The target is a LexA family protein from Shewanella: MIRTLRQHFYLNDSINIASDYSELRTNLDDLLVLHPCATWFGVAQGDSMQDEGIYDRDILIIDRQVNALQGAVIVAQLNGEFICKIFDKKRRMLLSANPQYHAVPIRDCDTFSVEGIVIRSVRMHFKSSLQGLWSCTP

The starting design is a 64-residue minibinder: SKNEEKVEKAFKILKEAKKNKRKPSTSEIILVLILLLEADKLTEESIKKINEESGGVKVFKIKN

Co-folded model of the target and the binder:
Amino acid sequence: MIRTLRQHFYLNDSINIASDYSELRTNLDDLLVLHPCATWFGVAQGDSMQDEGIYDRDILIIDRQVNALQGAVIVAQLNGEFICKIFDKKRRMLLSANPQYHAVPIRDCDTFSVEGIVIRSVRMHFKSSLQGLWSCTP
Amino acid sequence: SKNEEKVEKAFKILKEAKKNKRKPSTSEIILVLILLLEADKLTEESIKKINEESGGVKVFKIKN
Repeated sequence: MIRTLRQHFYLNDSINIASDYSELRTNLDDLLVLHPCATWFGVAQGDSMQDEGIYDRDILIIDRQVNALQGAVIVAQLNGEFICKIFDKKRRMLLSANPQYHAVPIRDCDTFSVEGIVIRSVRMHFKSSLQGLWSCTP
Repeated sequence: SKNEEKVEKAFKILKEAKKNKRKPSTSEIILVLILLLEADKLTEESIKKINEESGGVKVFKIKN
């Protein structure tokens, strides 16, 4: 593993990075998903969670089986809308990871349901090519 | 157009999984979402279609 970290650190090194990863024999589904039968997907809209590393148009992987503990990044329905916030369960508050947004109380008159926690996010930095490396068609 | 090809490929992925009587994998769902996002075609209508075609996979937009 130390050799692998050094090779990763030197991105222009032509030595066998792919060989090191082939020994894991793990597909990306196994790395991204904890409970396959209890997993939902969301697409983030807005900027209120940037300090948690969640940006507009990021893909969120949501686990519905893990309990939402104090301070978890949750996806919830609040009054019919899906939202992503930090769960302040003790104070019944929804916190943003952006100082421009104020904490929002969960009021007794609200319809509120925790749908799951965010376990992974995927951010695209480079547009897909429909030809070449992305071809999965036989 | 390139955007139309992305949309077509995204739904082909879902149709192939359904044809083979399996749920799409996480990687397949993420690729579907990537293609639709890049084509600017991730809409309420396309989300409904994903949820219908994927055999119980739940996809939604998250506000905030």

The binder's second helix lies across target Phe41, Val43, Ile59 and Met124, with its first turn at target Asp29. The binder's strand pairs with the target backbone around Val43 and Phe82, and its first helix touches target Leu130. Every structure and binding effect here is computed, not measured. Each trial starts from the working design, the best so far.

## Trial 1: L33Q and K63T

Q: Binder Leu33, in the second helix, rests on target Val43 and Ile59, while strand residue Lys63 forms a salt bridge with target Glu81. Do L33Q and K63T do anything to predicted binding?

A: Yes, they weaken it greatly and are dropped. Gln33 loses target Val43, and Thr63 trades the salt bridge for a hydrogen bond. Either polarity on a greasy patch or the lost charge could be responsible.

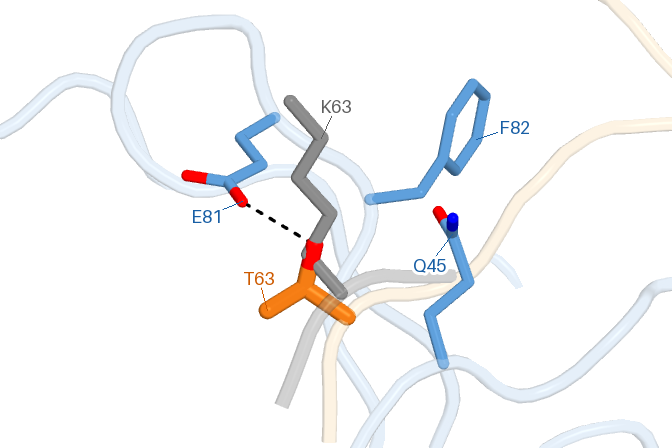
K63T beside target Glu81 and Phe82, with the old side chain gray, the new one orange and target residues blue. In every panel, a dashed line is a polar contact in that particular model; some don't hold up in repeat predictions, and the text doesn't count them.

## Trial 2: N64G

Q: The binder's last residue, Asn64, hydrogen-bonds through its backbone to target Gln45 and Ser48. Would N64G hurt the modelled grip?

A: No, it should hold steady, and Asn64 stays. Glycine keeps those bonds and adds one to target Lys85, suggesting that the backbone does the work here.

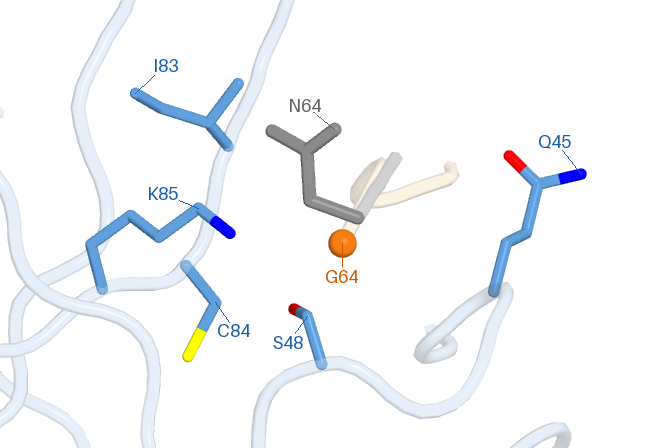
N64G near target Gln45, Ser48 and Lys85.

## Trial 3: L31Y

Q: Binder Leu31, in the second helix, only grazes target Trp134. Would you keep L31Y or drop it?

A: Either way; predicted binding hardly shifts, so Leu31 stays. Tyrosine settles against target Trp134, but this aromatic contact apparently adds little.

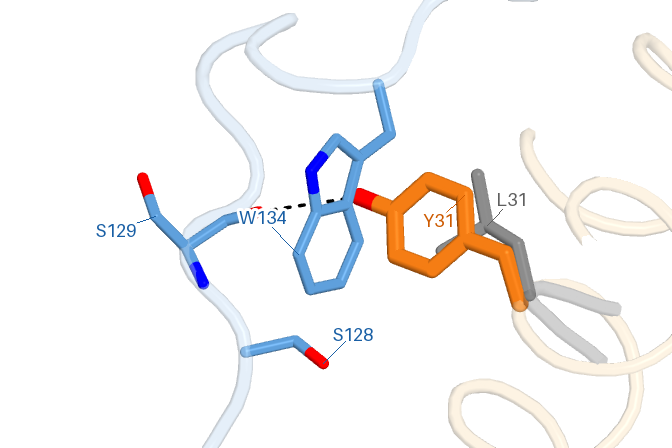
L31Y near target Ser128, Ser129 and Trp134.

## Trial 4: K6L and F60Y

Q: Binder Lys6, in the first helix, touches target Leu130, and strand residue Phe60 nestles among target Trp40, Ile62, Val75 and Phe82. Do K6L and F60Y improve or worsen predicted binding?

A: They worsen it and are dropped. Leu6 has no steady contact, Tyr60 loses target Ile62 and Val75, and binder Glu38 loses some contact with target Ser128. Which substitution is responsible is unclear.

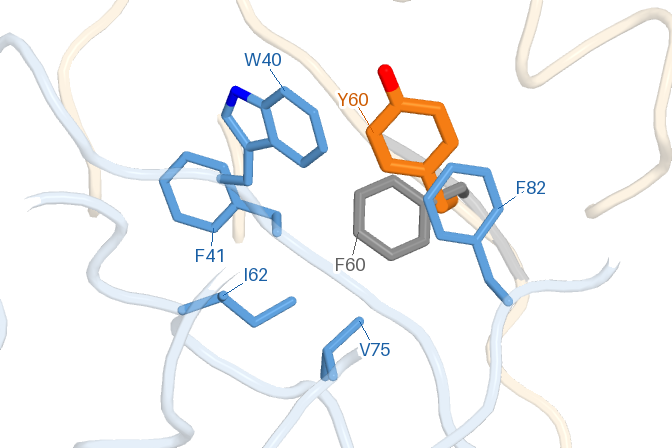
F60Y among target Trp40, Ile62, Val75 and Phe82.

## Trial 5: T26A

Q: Binder Thr26, at the start of the second helix, touches target Asp29, Leu32, Val33 and Phe41. Could T26A cost the binder some grip?

A: No, the predicted grip tightens, and T26A joins the working design. Ala26 keeps the backbone hydrogen bond to target Asp29 and the contact with target Phe41, which binder Ile30 now reaches too. The smaller side chain may let the helix seat better.

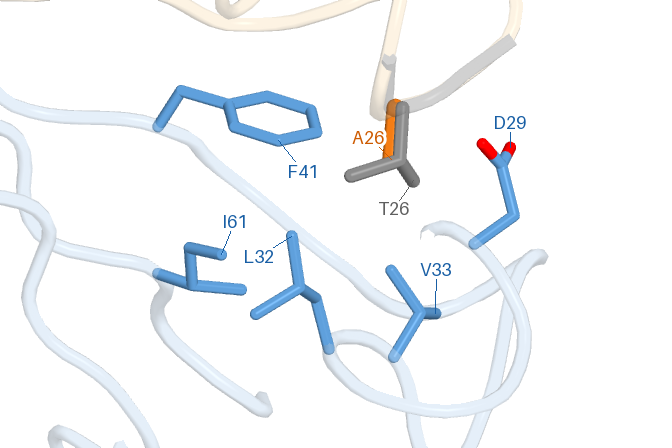
T26A beside target Asp29, Leu32, Val33 and Phe41.

## Trial 6: S27T and F60R

Q: Binder Ser27, in the second helix, hydrogen-bonds to target Asp29, and binder Phe60 sits in the hydrophobic patch around target Trp40. Do S27T and F60R strengthen binding?

A: No, predicted binding stays about the same, and neither is kept. Thr27 preserves the bonds, probably because it also has a hydroxyl, and touches target Leu28. Arg60 holds target Trp40 and Phe82 but loses Gly42, Ile62 and Val75.

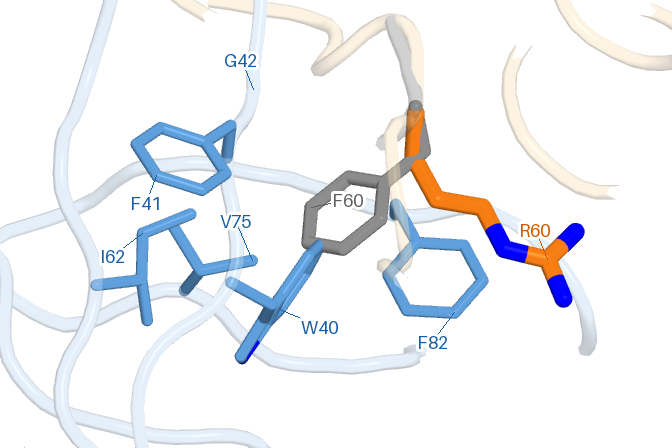
F60R among target Trp40, Ile62, Val75 and Phe82.

## Trial 7: F60R

Q: Besides filling that patch, binder Phe60 pairs its backbone with target Phe41 and Val43. Does F60R alone do anything to binding?

A: Not really; it is predicted to be neutral, and Phe60 stays. The backbone pairing survives, and arginine's long stem may stand in for the ring against target Trp40 and Phe82.

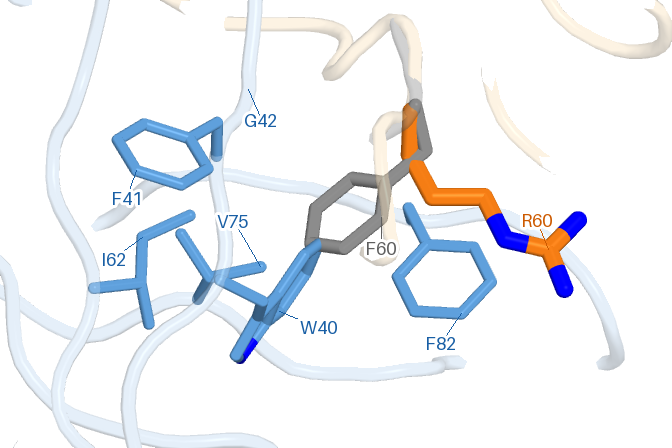
F60R beside target Trp40, Phe41 and Phe82.

## Trial 8: S25T

Q: Binder Ser25, in the loop before the second helix, brushes target Asp29. Would S25T hurt the grip?

A: No, binding is expected to hold steady, and Ser25 stays. Threonine's contact is just as faint, so its extra methyl seems to have little to do.

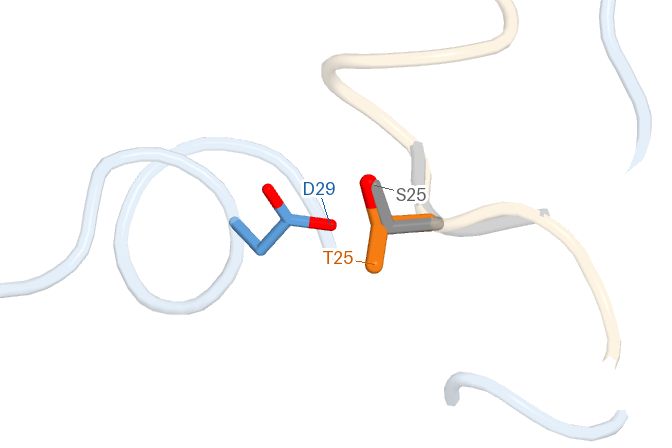
S25T beside target Asp29.

## Trial 9: I29R

Q: Binder Ile29, in the second helix, lies against target Phe41. Would you keep I29R or drop it?

A: Drop it; predicted binding suffers badly. Arg29 still meets target Phe41, but binder Val57 loses that ring, and binder Ile30 loses target Ile59. A long, charged side chain probably disturbs a closely fitted hydrophobic cluster.

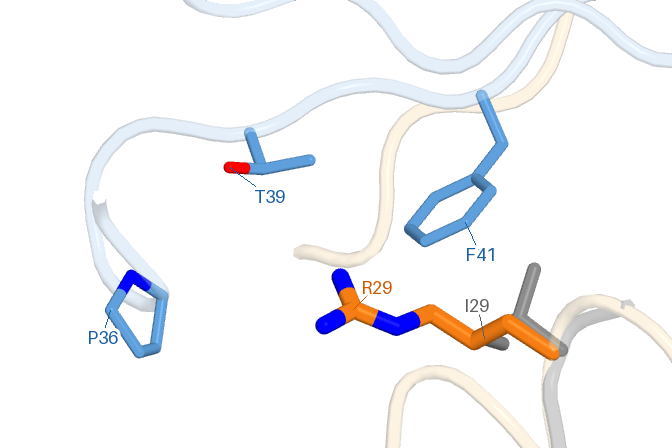
I29R near target Pro36, Thr39 and Phe41.

## Trial 10: K6M and S27R

Q: Binder Lys6 touches target Leu130, and binder Ser27 bonds to target Asp29 through backbone and hydroxyl. Do K6M and S27R improve or worsen predicted binding?

A: They worsen it sharply and are dropped. Met6 only skims target Ser129. Arg27 gains a salt bridge to target Asp29, but binder positions 26 and 27 lose their backbone bonds to it. That loss is a plausible cause, though neither substitution is isolated.

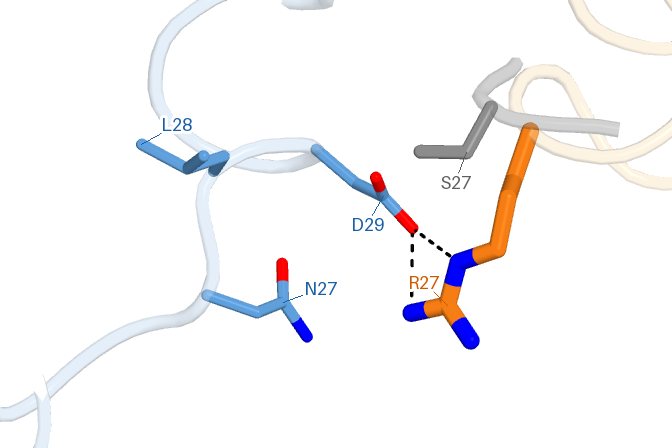
S27R near target Asn27, Leu28 and Asp29.

## Trial 11: V59P and I62V

Q: In the binder's strand, Val59 grazes target Phe41, and Ile62 fills a pocket including target Gly42, Val75, Phe82 and Ile83. Could V59P and I62V cost some grip?

A: Yes, the predicted grip loosens greatly, and both are dropped. Val62 loses target Gly42 and Phe82. Pro59 still grazes target Phe41, but binder Lys58 loses its backbone bond there. Proline may distort the strand, valine may underfill the pocket, or both.

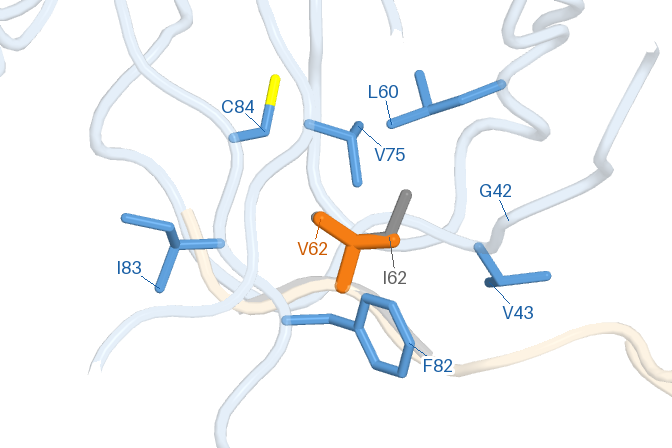
I62V among target Gly42, Val75, Phe82 and Ile83.

## Trial 12: E38R and F60L

Q: Binder Glu38, late in the second helix, touches target Lys127 and hydrogen-bonds to target Ser128, while binder Phe60 occupies its hydrophobic patch. Do E38R and F60L strengthen binding?

A: No, computed binding stays about the same, and neither is kept. Arg38 makes only glancing contacts, and Leu60 retains target Trp40, Phe82 and the backbone pairing. The glutamate's bonds appear dispensable, unless the leucine compensates.

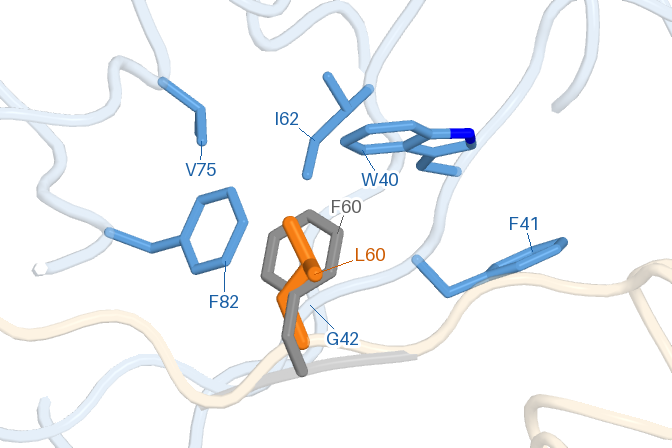
F60L near target Trp40 and Phe82, with the old binder laid onto the new pose.

## Trial 13: I29L

Q: Binder Ile29 leans on the ring of target Phe41. Does I29L do anything to predicted binding?

A: Yes, it weakens it, so Ile29 stays. Leucine touches the same ring, and the contacts don't explain the loss. Together with I29R, this suggests that isoleucine's shape matters beyond its greasiness.

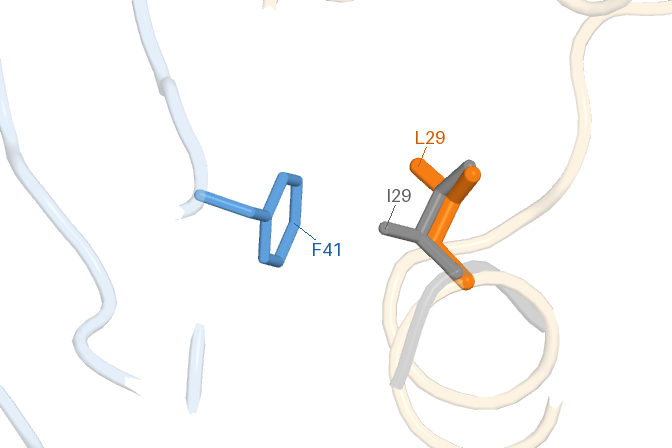
I29L beside target Phe41.

## Trial 14: I34T

Q: Binder Ile34, in the second helix, rests on target Met124. Would I34T hurt the grip?

A: No, it is predicted to improve it, and I34T joins the working design. Thr34 still touches target Met124. Binder Ser25 gains a hydrogen bond to target Asp29, while binder Ile30 and Leu37 lose target Phe41 and Ile59, respectively. The smaller side chain may let the helix settle differently.

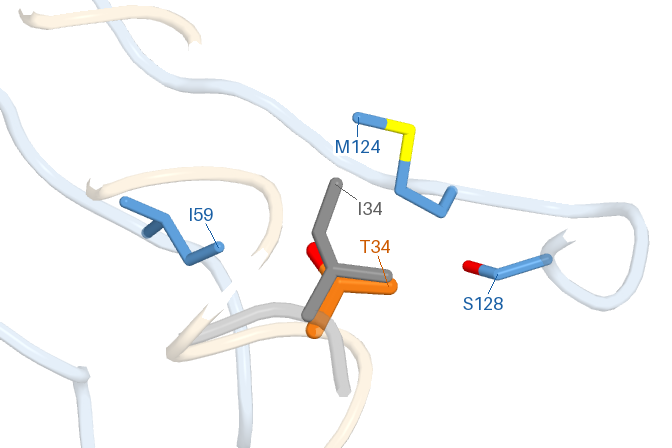
I34T near target Ile59, Met124 and Ser128.

## Trial 15: K9D

Q: Binder Lys9, in the first helix, lies against target Leu130. Would you keep K9D or drop it?

A: Either way; modelled binding hardly moves, and Lys9 stays. Asp9 still touches target Leu130, which binder Glu5 and Lys6 release and binder Leu35 picks up. Charge here seems unimportant.

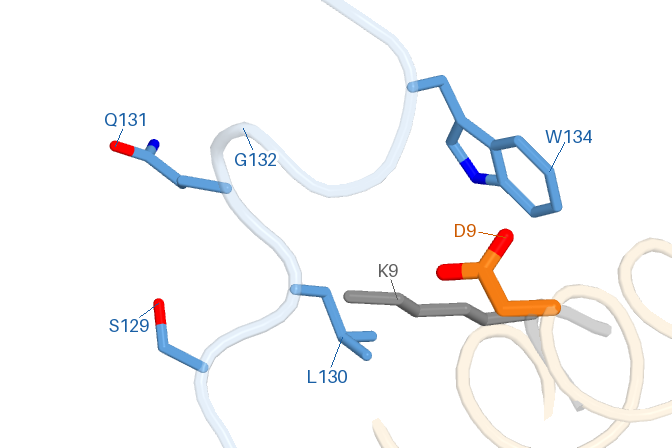
K9D near target Leu130 and Trp134.

## Trial 16: K61L and N64A

Q: In the binder's strand, Lys61 touches target Gln45. Binder Asn64 now touches target Gly46 and Met49 alongside its backbone bonds. Do K61L and N64A improve or worsen predicted binding?

A: They improve it, and both join the working design. Leu61 still meets target Gln45, Ala64 adds a backbone bond to target Asp47, and binder Val59 closes onto target Phe41. The strand and tail may sit better, but neither substitution can be credited alone.

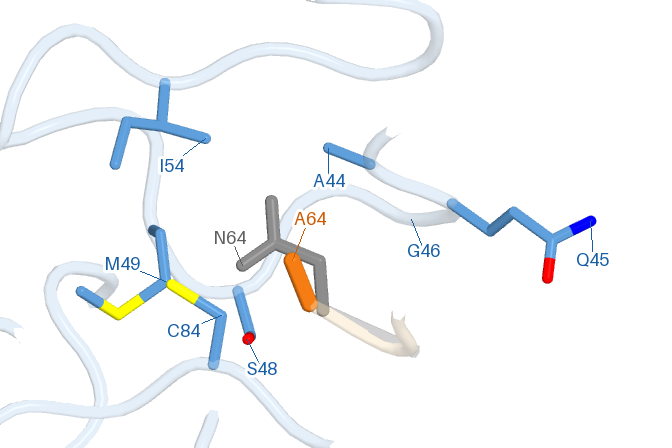
N64A near target Gln45, Gly46, Ser48 and Met49.

## Trial 17: A64V

Q: Binder Ala64 touches target Met49 and bonds through its backbone to target Gln45, Asp47 and Ser48. Could A64V cost some grip?

A: No, the predicted grip stays as before, and Ala64 remains. Valine adds contact with target Ala44, Gly46 and Ile54 but loses the bonds to target Ser48, perhaps an even trade.

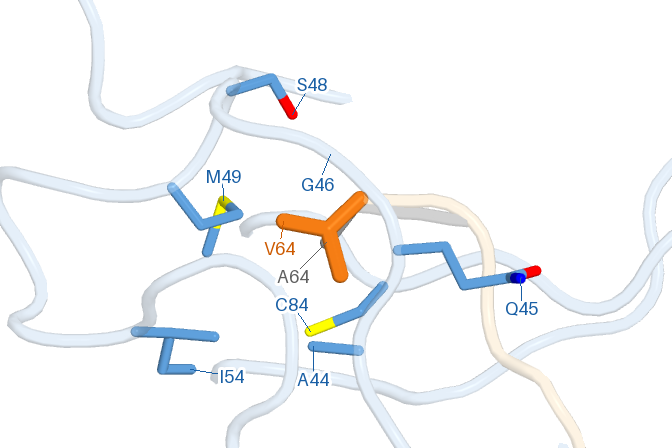
A64V among target Ala44, Ser48, Met49 and Ile54.

## Trial 18: L31F

Q: Binder Leu31 now rests on target Leu133. Does L31F strengthen binding?

A: No, predicted binding is about the same, and Leu31 stays. Phenylalanine leaves target Leu133 and only brushes target Ser128 and Ser129. As with L31Y, this position seems to contribute little.

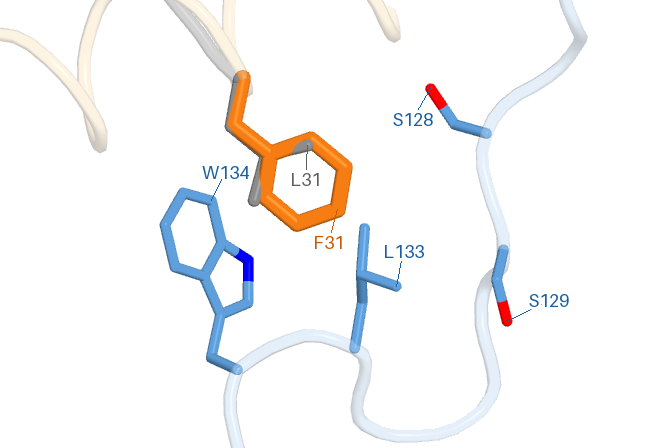
L31F near target Ser128, Ser129 and Leu133.

## The final design

The best design carries T26A, I34T, K61L and N64A. Its interface is modelled with confidence, and it is predicted to bind far better than the start.

Its sequence is: SKNEEKVEKAFKILKEAKKNKRKPSASEIILVLTLLLEADKLTEESIKKINEESGGVKVFLIKA

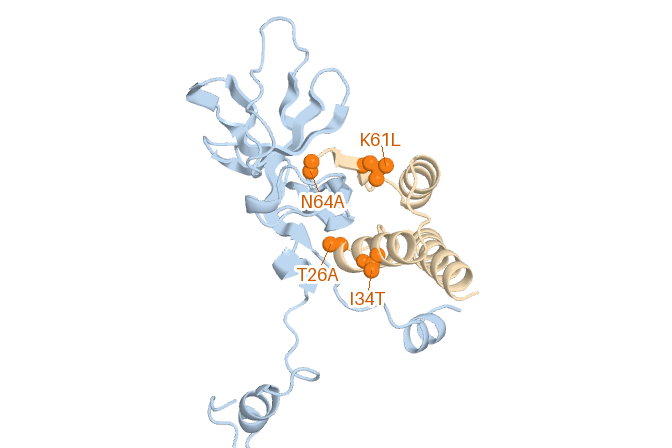
The final complex, with the target pale blue, the binder pale orange and side chains that differ from the start as orange spheres.

## What this target wants

The predictions favor a helix fitted closely against target Phe41. Binder position 29 prefers isoleucine to leucine or arginine, while smaller side chains help nearby: alanine at 26 and threonine at 34. Serine or threonine at binder position 27 preserves the hydrogen bonds to target Asp29, and binder Leu33 covers target Val43 and Ile59.

They also favor a strand with intact backbone pairing, with binder Ile62 in its hydrophobic pocket, binder Lys63 beside target Glu81, and binder Leu61 and Ala64 together. Binder positions 9, 25, 31, 60 and 64 tolerate at least some change.

Avoid replacing binder Ile29. The predictions also argue against L33Q with K63T, K6L with F60Y, K6M with S27R, and V59P with I62V, though these verdicts apply to the pairs. Overall, they favor a well-seated helix and strand over extra side-chain bulk.